Nanobody variants against a Georgenia DUF4262 protein

The target was a DUF4262 domain-containing protein from Georgenia, or possibly one domain of it.

Target sequence: MCWKCDGWSDEDIRKWFLDTIQAVGWAVCGVERGPNSPPFSYTVGLTRFHDHPELVMSGLDGPDAQPLLDELATHVREGHRYRAGDVITSFSSHRYQVLRVNNPRRLAMAQEIYGLRGARQVNGLQVVWSNHAGQWPWDPGWAEGRRTQELFGRPFPAAA

Starting nanobody sequence: QVQLQESGGGLVQPGGSLRLSCAASGRTSSIISMSWFRQAPGKEREFVAVANLRPDRTFYADSVQGRFTVSRDDAKNTVYLQMNSLKPEDTAVYYCAIFEVSSGHYLEIYWGQGTQVTVSA

Here is the predicted structure of the unmutated complex.
Amino acid sequence: MCWKCDGWSDEDIRKWFLDTIQAVGWAVCGVERGPNSPPFSYTVGLTRFHDHPELVMSGLDGPDAQPLLDELATHVREGHRYRAGDVITSFSSHRYQVLRVNNPRRLAMAQEIYGLRGARQVNGLQVVWSNHAGQWPWDPGWAEGRRTQELFGRPFPAAA
Amino acid sequence: QVQLQESGGGLVQPGGSLRLSCAASGRTSSIISMSWFRQAPGKEREFVAVANLRPDRTFYADSVQGRFTVSRDDAKNTVYLQMNSLKPEDTAVYYCAIFEVSSGHYLEIYWGQGTQVTVSA
């Protein structure tokens, strides 16, 4: 989806993002569930102020994803650097696995704010969450209620 | 949470008119813009029109400028798209999109389910 369009309402939204990133260090953009897509949320601001890819979570509604993204972003602000292939267990009883985002243009607001017209490429890392059984979305039989977790990149543990 | 309901789509002949509606319900006080997008078969979703709430401004894609008009009824939390002089190229599923600042540093984007507009002889 193209978020940058001439005549788009972007001045109010751009101002909000810039003010928020200045005050907090990042903003969180949530894209709610659509007819054919699960919800996803991502940070905007880590690229410019912390020299780190933006963080993405899929399959969680905004209120569930927001505090997890904030905790991870806080760790980045404190100096931690997440990389594709990382497994995270240190801040939650759930397990998380980090994937590289193959198409960072999916992070439309981050691209709009920092990646305009080839000035700077914004990259992303997806934080994949395991279900209550400890399974990953690519495992056969994965289920977590009616939720679907979209993968933004290739899983590390198995090519297939 | 914000819930969206589009309506007003249908089949119309070239040169005809349709009026689309998108009603927002639930927690609507934090909405900052209401927009229309469309997606034709085999094409990417594209911007059509937007009604900014603060400031109160409207914008249109070049392809619809002068033919489509976006307007709002703030009492009903509803945005409209008046589509005149319709062409076969306007055939698409039309989607409403709402941007909401929910709290602090969070922005939420809500999409409607879409309403089909078909322009054919």
């Amino acid at each position: 989806m193209c978020w940058k369009c001439d005549g788009w309402s972007d001045e109010d939204i751009r101002k909000w993002f810039l003010d928020t990133i200045q005050a907090v260090g990042w903003a969180v953009c949530g894209v709610e569930r659509g007819p054919n897509s699960p919800p996803f949320s991502y940070t905007v601001g880590l690229t410019r102020f912390h020299d780190h890819p933006e963080l993405v979570m899929s399959g969680l509604d905004g209120p569930d994803a927001q505090p997890l993204l904030d905790e991870l972003a806080t760790h980045v602000r404190e100096g931690h650097r997440y990389r594709a292939g990382d497994v995270i267990t240190s801040f939650s009883s759930h397990r998380y696995q980090v994937l590289r985002v193959n198409n960072p243009r999916r992070l439309a607001m981050a691209q709009e704010i920092y990646g305009l017209r080839g000035a700077r490429q914004v990259n992303g890392l997806q934080v994949v969450w395991s279900n209550h059984a400890g399974q990953w979305p690519w495992d056969p039989g994965w289920a977590e209620g009616r939720r679907t977790q979209e993968l933004f990149g290739r899983p590390f543990p198995a090519a297939a | 949470q914000v819930q969206l309901q589009e309506s007003g789509g249908g089949l119309v002949q070239p040169g005809g008119s349709l009026r689309l509606s998108c009603a927002a319900s639930g927690r609507t006080s934090s909405i900052i813009s209401m927009s229309w997008f469309r997606q034709a078969p085999g094409k990417e979703r594209e911007f059509v029109a937007v009604a900014n709430l603060r400031p109160d401004r409207t914008f249109y894609a070049d392809s619809v400028q002068g033919r489509f008009t976006v307007s709002r009824d703030d009492a009903k939390n509803t945005v409209y798209l008046q589509m005149n002089s319709l062409k076969p190229e306007d055939t698409a599923v039309y989607y409403c999109a709402i941007f909401e600042v929910s709290s602090g540093h969070y922005l939420e984007i809500y999409w409607g389910q879409g309403t089909q507009v078909t322009v054919s002889a």

Both chains are numbered sequentially, without an antibody numbering scheme. The site comprised the target's N-terminal loop, a helix bearing Ile13, Trp16 and Phe17, a strand from Ala27 to Val31 followed by Glu32, and a helix bearing Pro63, Gln66 and Asp70. All structures and binding effects here were inferred by computation, and none was observed experimentally.

The nanobody's CDR3 initially lay along the target strand, with His105, Leu107 and Ile109 hydrogen-bonding to it backbone to backbone. Each variant was compared with its parent, the best design up to that point.

1. Replacing Tyr106 with Leu and Glu108 with Leu, both in CDR3, was predicted to boost binding. Tyr106 had touched target Val28, Gln66 and Asp70; leucine gave up a hydrogen bond to Asp70 but reached Pro63. Glu108 had hydrogen-bonded to target Gln66 while sitting near the like charge of Glu32, whereas Leu108 rested against target Gly30, Glu32 and Pro63. Binder Ser103 now bonded to Gln66. Less repulsion and more nonpolar contact plausibly helped, though the replacements were not tested separately. This variant became the parent.

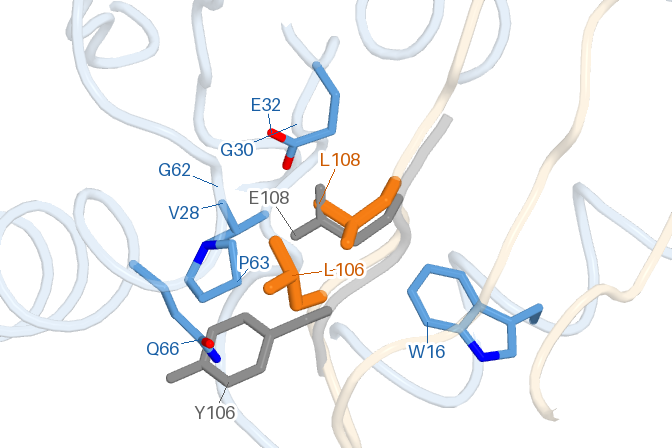
Tyr106 to Leu and Glu108 to Leu near target Val28, Glu32, Pro63 and Gln66, with old side chains gray, new ones orange and target residues blue. Only one of the repeated predictions is pictured each time, with dashes for its possible hydrogen bonds; some don't hold up in repeat predictions, and the text doesn't count them.

2. With Ser103 to Thr, Ile109 to Phe and Tyr110 to Leu in CDR3, predicted affinity decreased sharply. Thr103 lost serine's hydrogen bond to target Gln66. Phe109 kept the backbone bonds and the contact with target Val31 but no longer touched Cys29, while Leu110 met target Glu32 as tyrosine had. The binder also shifted, perhaps because an aromatic ring fitted poorly beside the strand. The parent was retained.

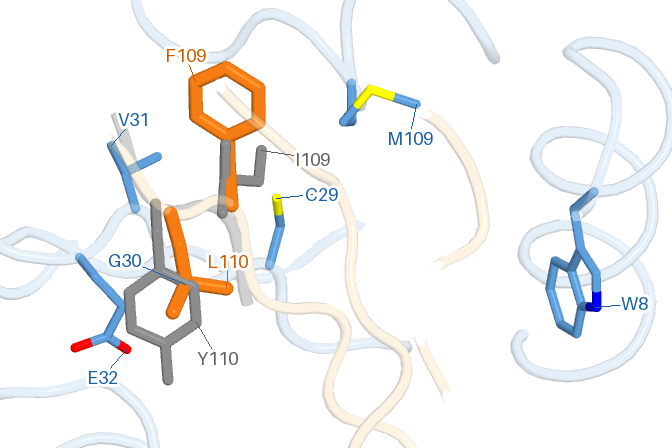
Ile109 to Phe and Tyr110 to Leu beside target Cys29, Val31 and Glu32.

3. Ser35 to Gly in CDR1, with Ser103 to Gly and Leu106 to Ile in CDR3, was predicted to be deleterious. Neither residue at position 35 made a lasting contact. Gly103, lacking a hydroxyl, only grazed target Gln66, and Ile106 exchanged target Pro63 for Gly62 while keeping Val28 and Gln66. The lost hydrogen bond, altered packing or added flexibility could each have contributed, and the variant was dropped.

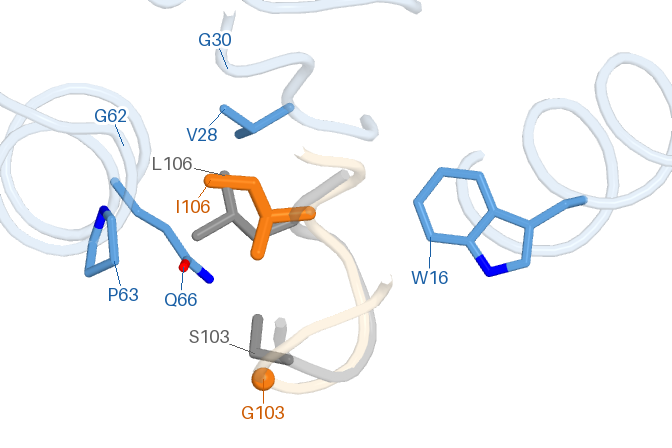
Leu106 to Ile and Ser103 to Gly near target Val28, Gly62, Pro63 and Gln66.

4. Phe99 to Thr and Leu107 to Gly, both in CDR3, were predicted to diminish binding greatly. In the parent, Phe99 lay against target Trp8, and Leu107 touched Trp16 while its backbone paired with Val28 and Gly30. The variant could not be placed reliably, so its contacts were unknown. Removing so much hydrophobic surface probably left the tryptophans poorly covered. Neither replacement was kept.

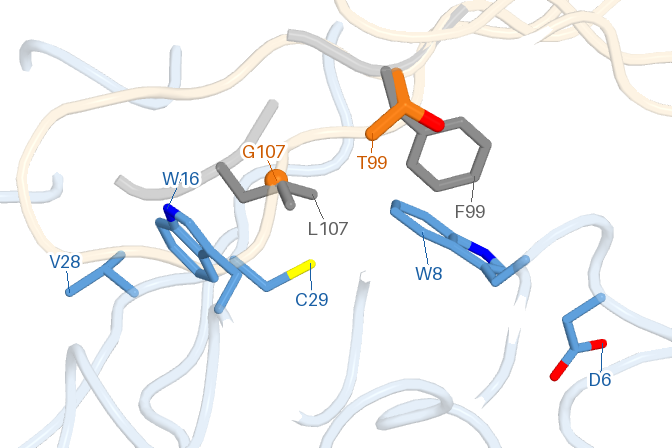
Leu107 to Gly and Phe99 to Thr, overlaid on the parent's pose near target Trp8, Trp16 and Val28.

5. Pairing Phe99 to Thr with Leu107 to Pro also caused a large decrease in predicted affinity. Again no dependable complex emerged. Proline lacks the amide hydrogen that leucine could donate in strand pairing, which offered one explanation. However, this variant and the previous one shared Thr99, so position 107 could not be blamed alone. The parent stood.

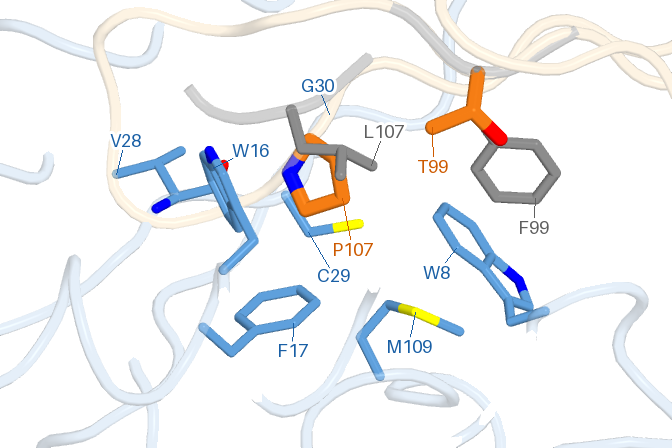
Leu107 to Pro and Phe99 to Thr, overlaid on the parent's pose near target Trp8, Trp16, Val28 and Gly30.

6. Ile32 to Val in CDR1 and Gly104 to Asn in CDR3 were together predicted to be beneficial. Isoleucine had touched target Ile13, and the shorter valine met Trp8 instead, while binder Phe99 lost its Trp8 contact. Asn104 brushed target Trp16 and Thr20, as glycine had, and also Val24. Binder His105 gained contact with target Gln66. These small rearrangements did not clearly explain the gain. Both replacements were carried forward.

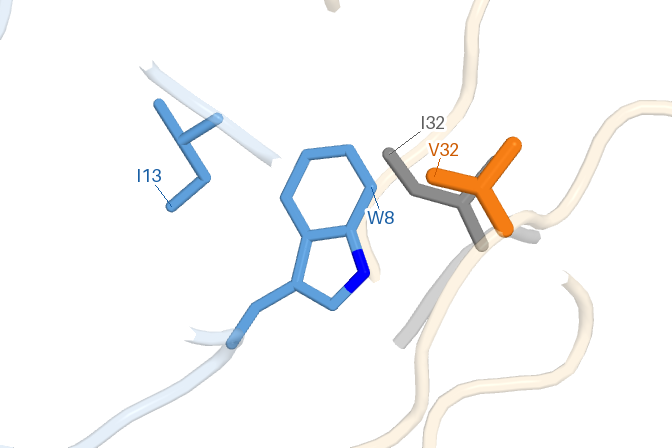
Ile32 to Val beside target Trp8 and Ile13.

7. Predicted affinity decreased markedly with Asn52 to Asp in CDR2 and Ser103 to Tyr and Ile109 to Gln in CDR3. Asn52 had touched target Trp8 and hydrogen-bonded to Asp12; aspartate did neither, possibly because the like charges repelled. Tyr103 lost the hydrogen bond to target Gln66. Gln109 preserved isoleucine's contacts but put a polar amide against target Cys29 and Val31. The binder moved, and its Arg57 lost a salt bridge to Asp12. The variant was discarded.

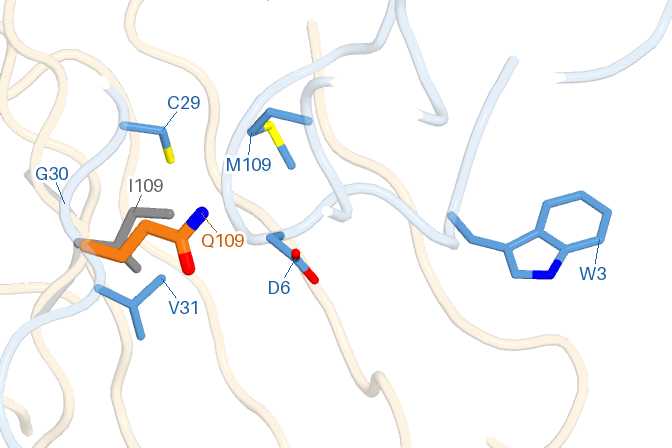
Ile109 to Gln beside target Cys29, Gly30 and Val31.

8. Ser30 to Gly in CDR1, with Phe99 to Leu and Glu100 to Gln in CDR3, was predicted to boost binding. Binder positions 30 and 100 made no persistent contact before or after. Phe99 had touched only target Ile13, whereas Leu99 reached Trp8, Ile13 and Met109. Leucine may have fitted this hydrophobic patch better, although removing a negative charge near an acidic target could also have helped. Despite losing the binder's Val32 contact with Trp8 and Arg57 bridge to Asp12, this became the parent.

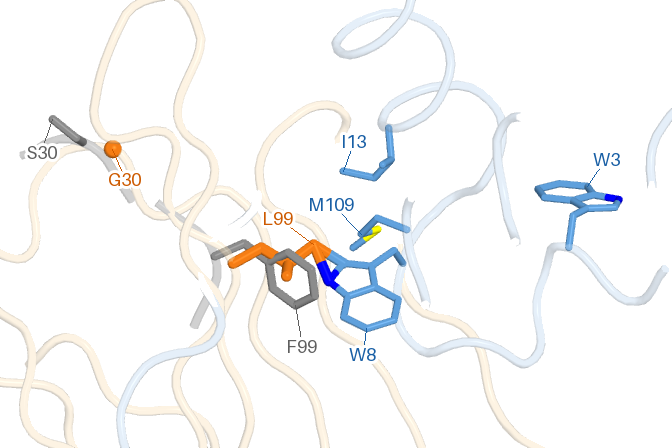
Phe99 to Leu and Ser30 to Gly, with target Trp8, Ile13 and Met109.

9. Asn52 to Met and Phe59 to Met in CDR2, plus His105 to Ser in CDR3, were predicted to diminish binding. Met52 touched target Asp10 and Ile13, where asparagine had only skimmed nearby residues, and Met59 lost a faint contact with target Ser9. Ser105 kept hydrogen bonds to target Gln66 and the Val28 backbone, but lost histidine's bond to Asp70 and its packing against Val24, Gln66 and Asp70. Serine was probably too short to span these residues. The parent was unchanged.

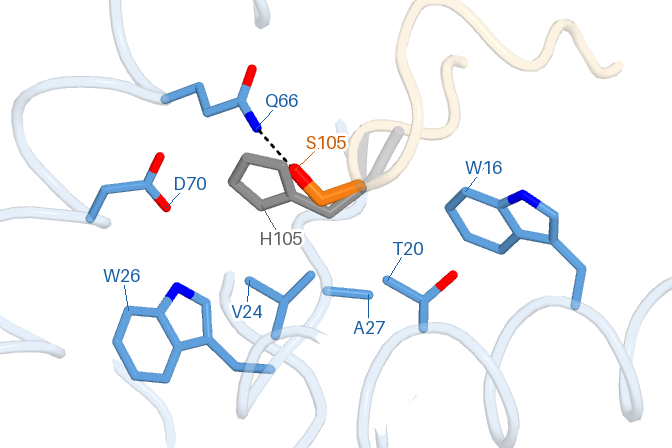
His105 to Ser near target Val24, Gln66 and Asp70.

10. Three CDR3 replacements, Leu99 to Trp, Ser103 to Trp and Leu108 to Lys, were predicted to be strongly deleterious. They altered the residues facing target Ile13, Gln66 and Pro63, respectively, and the resulting complex was too uncertain to interpret. Lysine might have paired with target Glu32, but any such benefit seemed outweighed, perhaps by added bulk or lost nonpolar contact. None was kept.

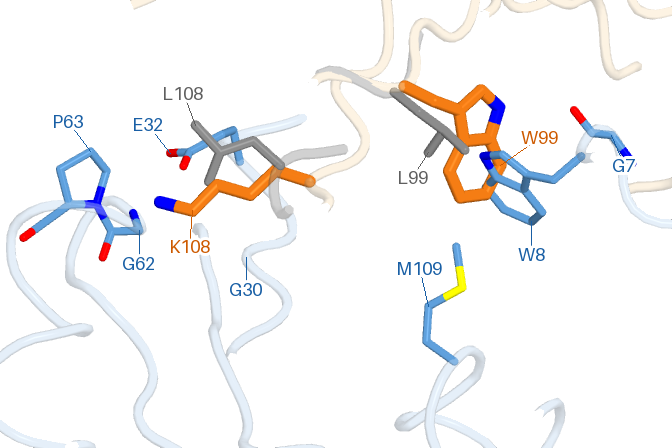
Leu99 to Trp and Leu108 to Lys, overlaid on the parent's pose near target Trp8, Glu32, Pro63 and Met109.

11. Ser35 to Arg, alone in CDR1, increased predicted affinity. Serine had made no stable contact, but the long, positive arginine formed a salt bridge with target Asp10. The binder repositioned, and its Val32 and Asn52 gained backbone hydrogen bonds to target Trp8 and Gly7, respectively, while its Pro55 left Asp12. The gain belonged to this replacement, probably through both the charge pair and the closer fit to the N-terminal loop. This was the new parent.

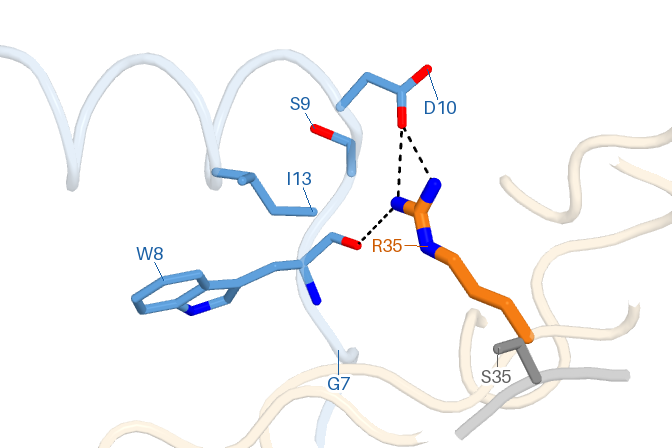
Ser35 to Arg near target Gly7, Trp8 and Asp10.

12. Leu99 to Trp by itself was predicted to be neutral. In this parent leucine touched target Ile13; tryptophan kept that contact and added Met109, while binder Ile109 lost target Val31. The patch apparently accommodated a large ring without rewarding it. This suggested that Trp99 was not the main problem in variant 10, although the parents differed. Leucine stayed.

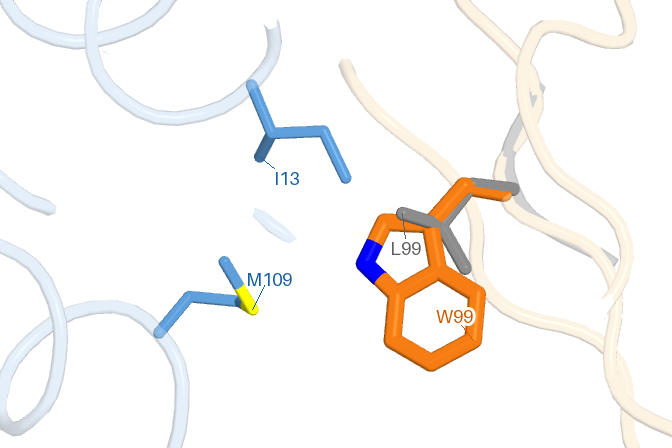
Leu99 to Trp beside target Ile13 and Met109.

13. Returning Arg35 to Ser while changing Leu108 to Phe decreased predicted affinity severely. The reversion removed the partner of target Asp10, and the ring replaced a leucine seated against target Gly30, Glu32 and Pro63. No trustworthy arrangement was found. Since this sequence differed from variant 8 only by Phe108, the ring was probably a poor fit. The parent was retained.

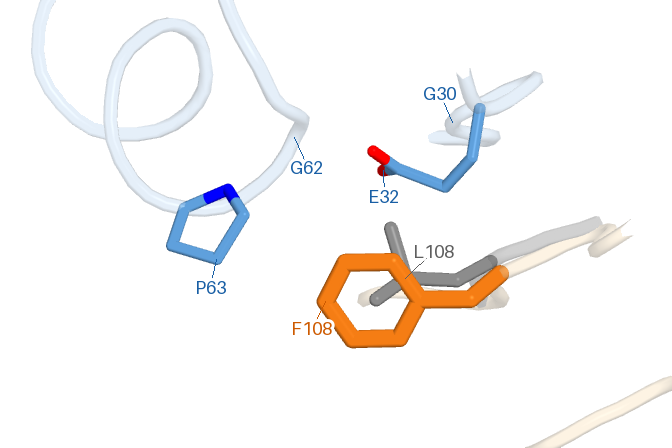
Leu108 to Phe near target Gly30, Glu32 and Pro63.

14. The single CDR2 replacement Leu53 to Phe was predicted to be deleterious. Leucine had rested on target Asp6 and Gly7, whereas phenylalanine met Lys4 and Cys5. The backbones of binder Asn52 and Arg54 lost their hydrogen bonds to Gly7 and Asp6. New polar contacts, including a bridge from binder Arg57 to target Asp12, apparently did not compensate. The larger ring may have disturbed the fit between the loops, and it was not kept.

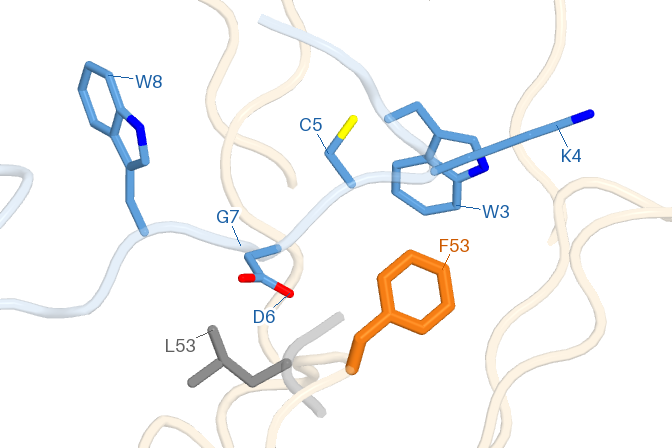
Leu53 to Phe beside target Lys4, Cys5, Asp6 and Gly7.

15. His105 to Phe with Leu106 to Met in CDR3 was predicted to diminish binding substantially. Phe105 merely grazed target Trp16 and Gln66, losing histidine's packing and its hydrogen bonds to Asp70 and the Val28 backbone. Met106 traded target Pro63 for Gly62, and CDR2 contacts also rearranged. As in variant 9, the result was consistent with a need for histidine's combination of size and polarity, though neither variant isolated it. The parent stood.

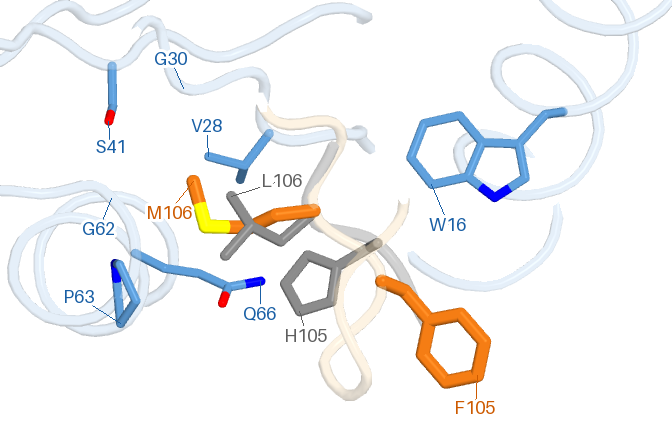
Leu106 to Met and His105 to Phe near target Trp16, Val28, Pro63 and Gln66.

16. With Arg54 to Leu and Arg57 to His in CDR2, predicted affinity decreased. Both arginines had formed salt bridges with target Asp6. Leu54 still touched Asp6 but lost the bridge and a backbone hydrogen bond, and His57 only skimmed target Asp6 and Gly7. Removing positive charge beside this aspartate was the likely cost. Neither replacement was adopted.

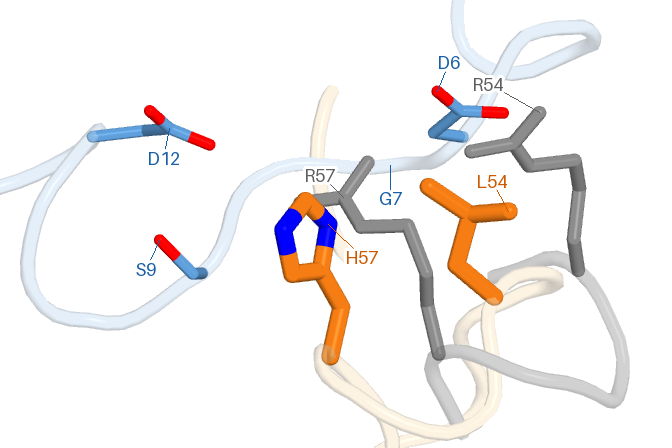
Arg57 to His and Arg54 to Leu near target Asp6, Gly7 and Asp12.

The best design overall was variant 11, with a confidently modelled interface and predicted binding far better than that of the start. It carried Ser30 to Gly, Ile32 to Val, Ser35 to Arg, Phe99 to Leu, Glu100 to Gln, Gly104 to Asn, Tyr106 to Leu and Glu108 to Leu.

Final nanobody sequence: QVQLQESGGGLVQPGGSLRLSCAASGRTSGIVSMRWFRQAPGKEREFVAVANLRPDRTFYADSVQGRFTVSRDDAKNTVYLQMNSLKPEDTAVYYCAILQVSSNHLLLIYWGQGTQVTVSA

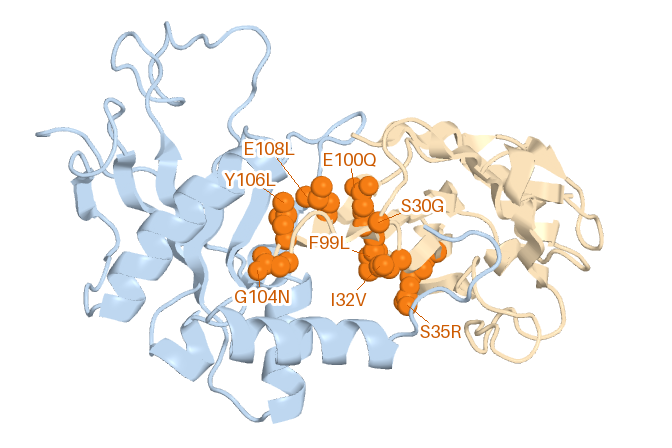
The final complex, with the target pale blue, the binder pale orange and side chains that differ from the start as orange spheres.

For this target, the predictions favored a CDR3 paired backbone to backbone with target Val28, Gly30 and Glu32, carrying mostly aliphatic side chains: Leu106 and Leu108 around target Pro63, Leu107 against Trp16 and Phe17, and Ile109 against Cys29 and Val31. Binder position 99 suited a hydrophobic residue facing target Ile13, with leucine and tryptophan comparable. Polar groups were favored at binder Ser103 and His105, facing target Gln66 and Asp70. Near the acidic N-terminal region, the predictions favored binder Arg35 opposite Asp10, and Arg54 and Arg57 opposite Asp6, with leucine between the loops at position 53.

The predictions argued against phenylalanine at binder positions 53 and 108. Less certainly, because the replacements came in groups, they disfavored acidic side chains at 52 or 108, glycine or proline at 107, phenylalanine or glutamine at 109, and loss of Ser103 or His105.